Minibinder variants against bacteriophage Gp15 protein

The target is bacteriophage Gp15 protein, from Eubacteriales.

Target sequence: MKSRESEDPCYDLIDDFDLIVSSFQTQYGIRLSREMPGMKWDEFKDLLHGLNEKTPLGRVVAIRSETDREILKTFGKREHKIRREWRAKQVKTVTAKQQEQALKAIQNAFKEMAGGGD

Starting binder: MSDEELYKIFYGKLLEEIKKEVLSLKKNGKLDEKAKQSLTDIANLWKEAVKDPELRAIIEEIFKELQ

A model of the two together, with the target as the first chain:
Amino acid sequence: MKSRESEDPCYDLIDDFDLIVSSFQTQYGIRLSREMPGMKWDEFKDLLHGLNEKTPLGRVVAIRSETDREILKTFGKREHKIRREWRAKQVKTVTAKQQEQALKAIQNAFKEMAGGGD
Amino acid sequence: MSDEELYKIFYGKLLEEIKKEVLSLKKNGKLDEKAKQSLTDIANLWKEAVKDPELRAIIEEIFKELQ
Repeated sequence: MKSRESEDPCYDLIDDFDLIVSSFQTQYGIRLSREMPGMKWDEFKDLLHGLNEKTPLGRVVAIRSETDREILKTFGKREHKIRREWRAKQVKTVTAKQQEQALKAIQNAFKEMAGGGD
Repeated sequence: MSDEELYKIFYGKLLEEIKKEVLSLKKNGKLDEKAKQSLTDIANLWKEAVKDPELRAIIEEIFKELQ
């Protein structure tokens, strides 16, 4: 059995910053703005991965990542909004990559038409 | 994104939170000497831990507001 590859953890460090700060307070009693100067980045990442489903971030991740049909039937308006916003963000990211790839292809074509071989 | 880039962005956001706290206390007339000392101590912890010029600029802004 091969090791399970890590996929997107269903949160974004930048966009979910407020949830992360709140979750450290909730689970650990840590106010990051006051405590992080004495905390190494690897320690921060370990604590972040240790957040459970009862924290603000953990609840959002659980909602975003849910695939069980029976659990999904229990989701209401708020949970569906969280999922829609997350999916919309992922679609925007794919579109931006596609646009970047298309731009690179256009640039290469221009170089070839301008008689620049290499 | 590299760990160094994530570190810089995240630390910057935390330092901006401290700056917001200072500005809020000044606006509300609650930046007394006890609050100033507490916030100065926190800003010094960041100053000792952080060498990045952009992050240190935020720390200097915090010190300026504590004057």

All structures and effects on binding described here are computational predictions rather than measurements.

The first design replaces binder Tyr7 with Met and Phe10 with Val, both in helix 1. The predicted effect is neutral. Tyr7 has no steady partner, whereas Met7 lies against target Ile14 and Phe17. The smaller Val10 keeps the phenylalanine's contacts with target Phe17, Met36 and Phe44 but loses Trp41. New contacts from binder Tyr11, Lys13 and Ala49 may help offset that loss. The starting binder remains the reference, the best design so far and the basis for the next.

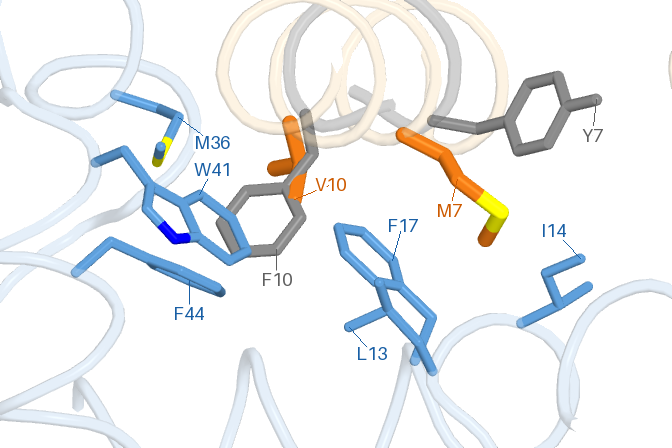
Tyr7 to Met and Phe10 to Val near target Ile14, Phe17 and Trp41, with the old binder laid onto the new pose (old side chains gray, new ones orange, target residues blue). Throughout, dashed lines are the polar contacts of just the one model drawn; only those that persist from model to model count as bonds in the text.

Changing Leu14 to Arg in helix 1 has a negative predicted effect. The leucine makes no consistent target contact in the reference, and the arginine variant cannot be placed reliably. A long, charged side chain may be hard to accommodate here, but the contacts do not show why.

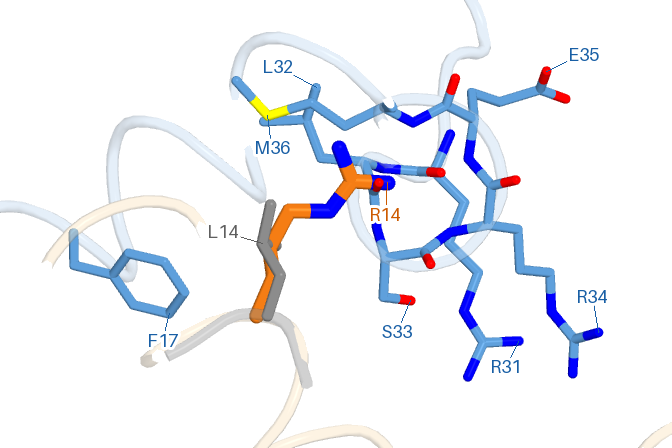
Leu14 to Arg, laid onto the reference pose, near target Phe17, Leu32, Ser33 and Met36.

Ile18 to Met in helix 1 is paired with Leu45 to Lys in helix 2, and the predicted effect is strongly positive. Neither old side chain steadily touches the target. Now Met18 grazes target Ser33 and Lys45 rests against target Pro37, while the pose shifts and binder Leu6 reaches target Ile14. The gain may come from this reseating, and neither replacement can be credited alone. Both carry forward in the new reference.

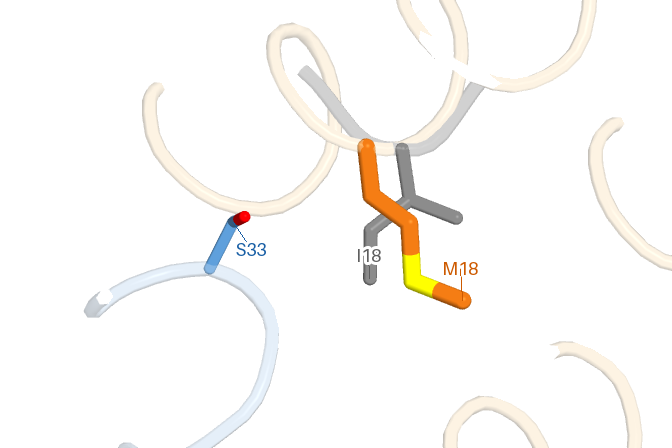
Ile18 to Met beside target Ser33.

For Lys13 to Ile in helix 1, the predicted effect is strongly negative. Lys13 lies against target Phe17, and with isoleucine the binder has no dependable placement. The flexible carbon chain of lysine probably fits along the aromatic ring in a way that a short, branched side chain cannot.

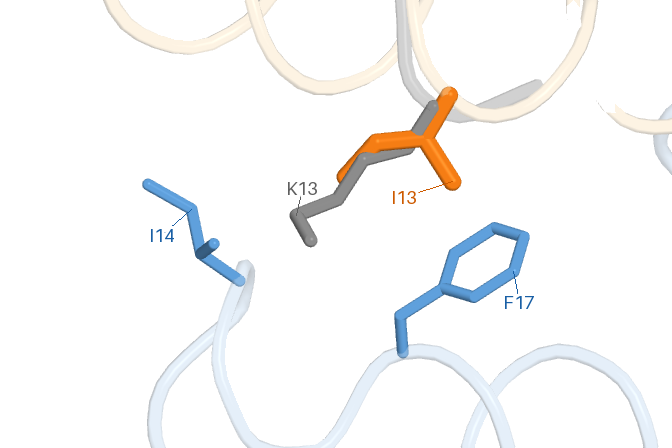
Lys13 to Ile near target Ile14 and Phe17.

Tyr7 to Arg gives a strongly negative predicted effect. In this reference Tyr7 contacts target Trp41. Arg7 instead meets target Phe17 and forms a salt bridge with target Asp18, and the binder sits differently. In this sequence, the new charge pair apparently does not make up for leaving the earlier pose.

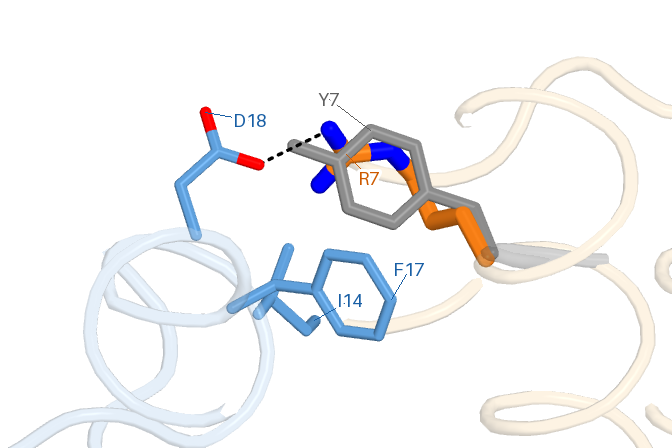
Tyr7 to Arg near target Ile14, Phe17 and Asp18, with the old binder laid onto the new pose.

The next design changes Met18 to Ser, with a negative predicted effect. Methionine only brushes target Ser33, while serine hydrogen bonds to that residue's backbone. These contacts do not explain the decline, although the bulk of methionine or its greater tendency to form a helix may matter.

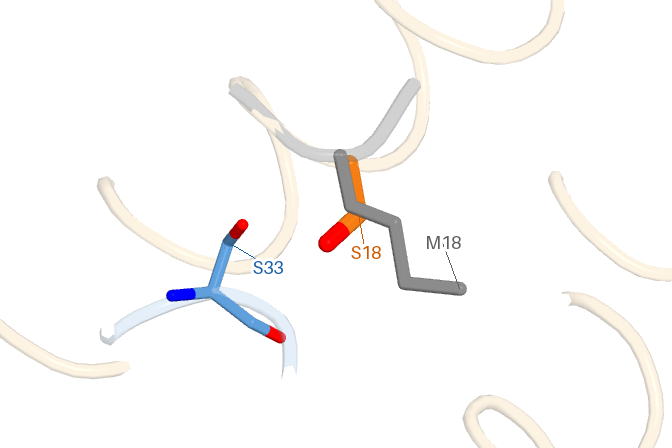
Met18 to Ser beside target Ser33.

With Ile42 to Tyr in helix 2, the predicted effect is strongly negative. Both side chains lean on target Arg34, but binder Phe10 loses its contact with target Trp41. The larger ring may disturb how the helices sit on the target, though the contacts leave the size of the penalty unexplained.

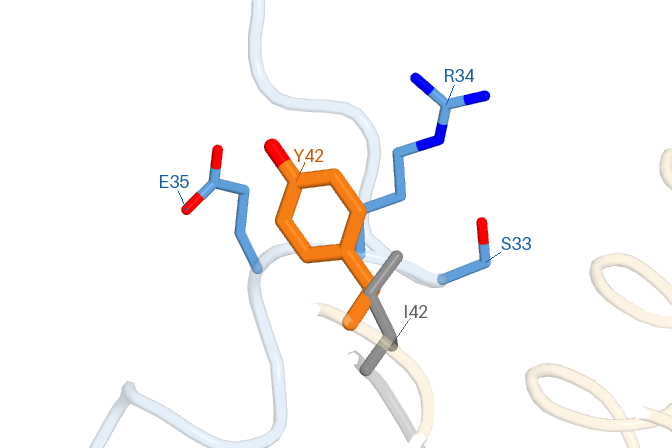
Ile42 to Tyr near target Ser33, Arg34 and Glu35.

Leu6 to Trp, early in helix 1, is predicted to be neutral. Tryptophan keeps the leucine's contacts with target Leu13 and Ile14 and adds Asp12, so this loop seems to have room for a large ring. Binder Phe10 again parts from target Trp41, which suggests that this loss need not be costly by itself. The reference keeps Leu6.

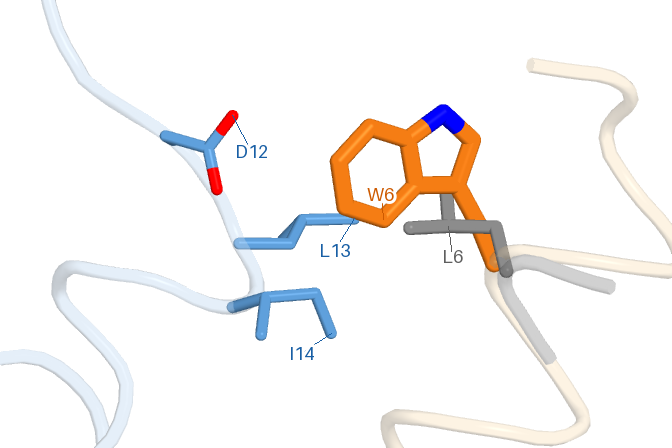
Leu6 to Trp near target Asp12, Leu13 and Ile14.

The predicted effect of Glu17 to Met in helix 1 is strongly positive. Glutamate only skims target Phe17 and Ser33, whereas methionine settles against both and reaches Val21. A flexible nonpolar chain probably suits this largely hydrophobic patch better than a carboxylate does. Binder Glu21 also gains a hydrogen bond to target Ser33, and binder Leu39 meets target Arg34. This design becomes the reference.

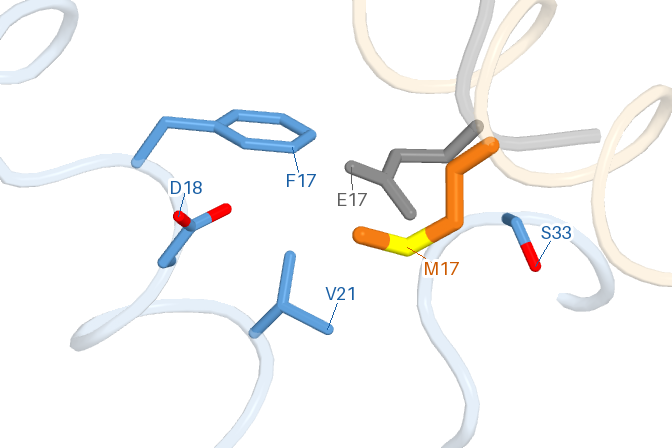
Glu17 to Met near target Phe17, Val21 and Ser33.

Lys13 to Arg and Glu21 to Arg, both in helix 1, together have a negative predicted effect. Arg13 retains the contact with target Phe17 and adds a hydrogen bond to the backbone of target Ile14. Arg21 gives up the glutamate's hydrogen bond to target Ser33 and salt bridge with Arg34, and puts a positive charge near target Arg31. Binder Leu6, Met17 and Leu39 also lose contacts. The charge reversal is a plausible cause, but this design does not separate the two replacements.

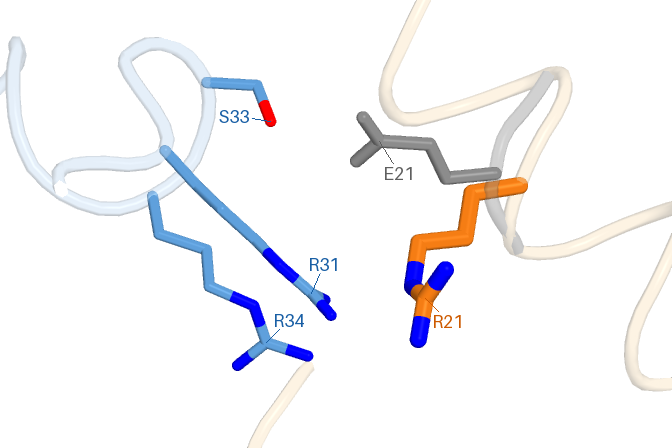
Glu21 to Arg near target Arg31, Ser33 and Arg34.

Leu6 to Pro leaves predicted binding about the same. Leucine touches target Leu13 and Ile14, while proline makes only glancing contact with Ile14. This position seems to contribute little, and proline is often tolerated near the start of a helix. The replacement is not kept.

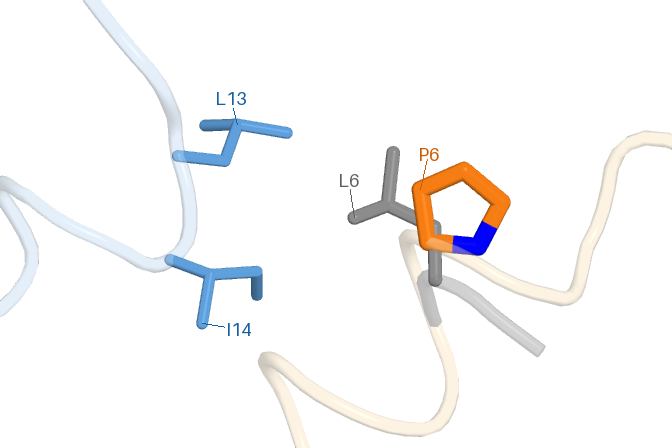
Leu6 to Pro near target Leu13 and Ile14.

Made alone, Lys13 to Arg has a neutral predicted effect. Both long, positively charged side chains lie along target Phe17 and appear interchangeable. This points to Glu21 to Arg as the likely source of the loss in the earlier pair. Lys13 stays in the reference.

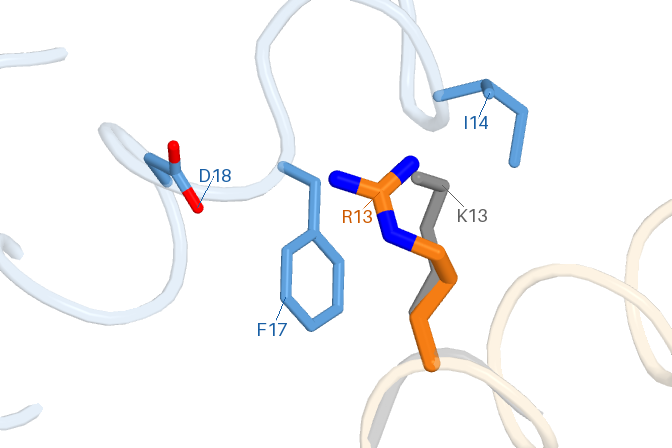
Lys13 to Arg near target Ile14, Phe17 and Asp18.

For Lys45 to Ser, the predicted effect is neutral. Serine touches target Pro37 as lysine does, so neither length nor positive charge seems necessary beside this loop. The reference is unchanged.

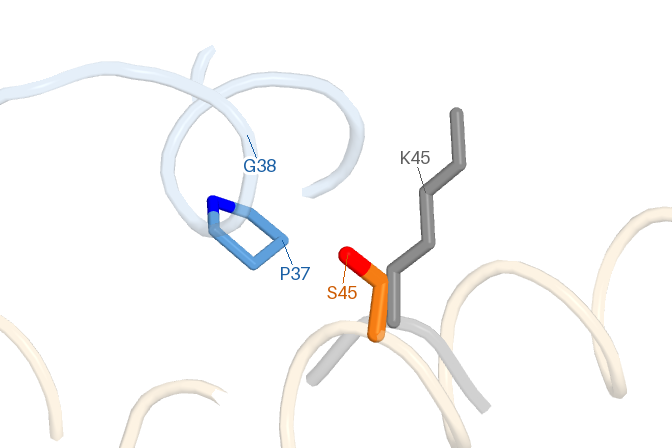
Lys45 to Ser near target Pro37 and Gly38.

Combining Phe10 to Ile with Glu21 to Pro has a strongly negative predicted effect. Ile10 keeps target Phe17 and Trp41 but trades Phe44 for Leu13. Pro21 loses the polar links to target Ser33 and Arg34, and binder Met17 and Leu39 come away from those same residues, although binder Met1 picks up target Ile14. A proline this far into the helix may distort it, and isoleucine may fill the aromatic patch less well. Their shares of the loss are unknown.

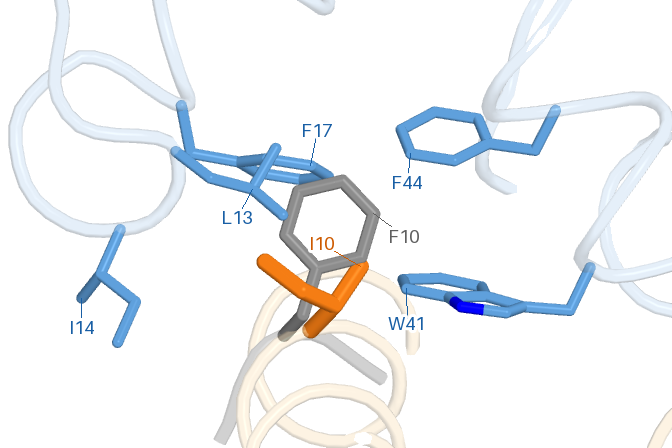
Phe10 to Ile near target Leu13, Phe17, Trp41 and Phe44.

Tyr7 to Arg is now made on the reference containing Met17, and the predicted effect is positive. Arg7 loses the tyrosine's hydrogen bond to target Trp41 but stays against the ring, a generally favorable partner for a positive charge. Binder Asp3 now hydrogen bonds to that tryptophan, and binder Phe10 gains target Met36. This design differs from the earlier Arg7 design only by Met17, which may hold the binder in a pose where arginine is useful. Arg7 joins the reference.

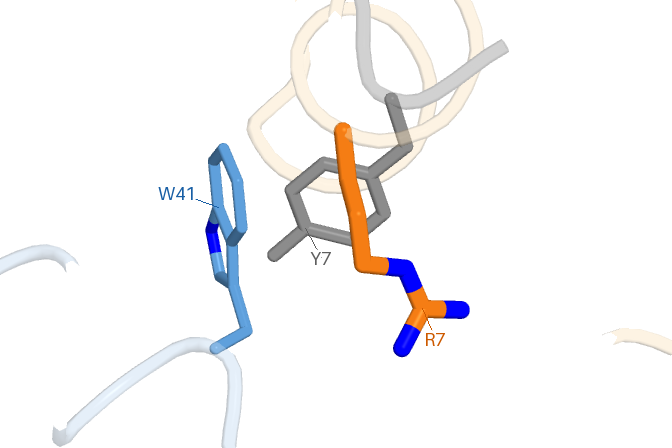
Tyr7 to Arg beside target Trp41.

Changing Trp46 to Phe in helix 2 has a strongly negative predicted effect. Tryptophan hydrogen bonds to the backbone of target Ser33 and covers target Met36 and Pro37. Phenylalanine, which is smaller and has no ring NH, keeps only Pro37. The site probably favors the indole's combination of a broad surface and a hydrogen bond donor.

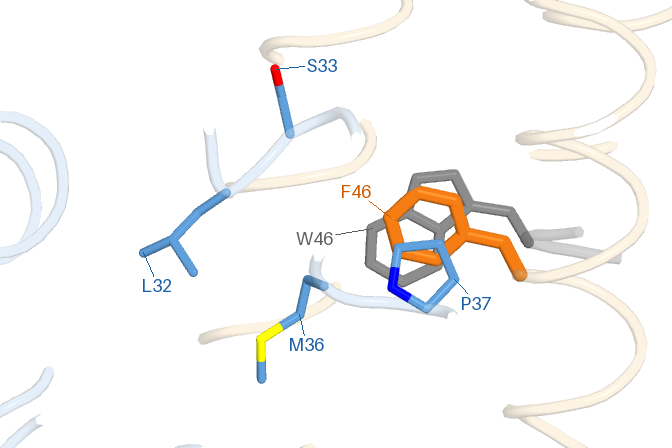
Trp46 to Phe near target Ser33, Met36 and Pro37.

The best design overall carries Tyr7 to Arg, Glu17 to Met, Ile18 to Met and Leu45 to Lys. Their combined predicted effect relative to the start is strongly positive, and the interface is modelled with confidence.

Final binder: MSDEELRKIFYGKLLEMMKKEVLSLKKNGKLDEKAKQSLTDIANKWKEAVKDPELRAIIEEIFKELQ

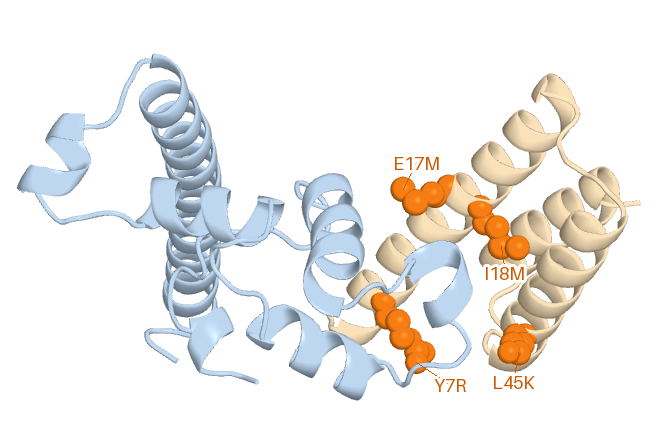
The whole final complex, with the target pale blue, the binder pale orange and side chains that differ from the start as orange spheres.

The predictions favor a binder whose first helix covers the hydrophobic surface around target Phe17, Val21, Met36, Trp41 and Phe44. Binder Phe10, Tyr11, Leu14 and Met17 supply the aromatic and nonpolar side chains, with a long Lys or Arg at position 13 alongside. Binder Arg7 is favored against target Trp41 once Met17 is present. Around target Ser33 and Arg34, the preferred binder residues are an acidic Glu21, an aliphatic Ile42 and Trp46 with its hydrogen bond to the target backbone. Met does better than Ser at binder position 18, while positions 6 and 45 tolerate quite different side chains.

The predictions disfavor Ile at binder position 13, Arg at 14, Glu at 17, Tyr at 42 and Phe at 46. A positive charge or a proline at 21 also looks best avoided, although each appears only together with another replacement.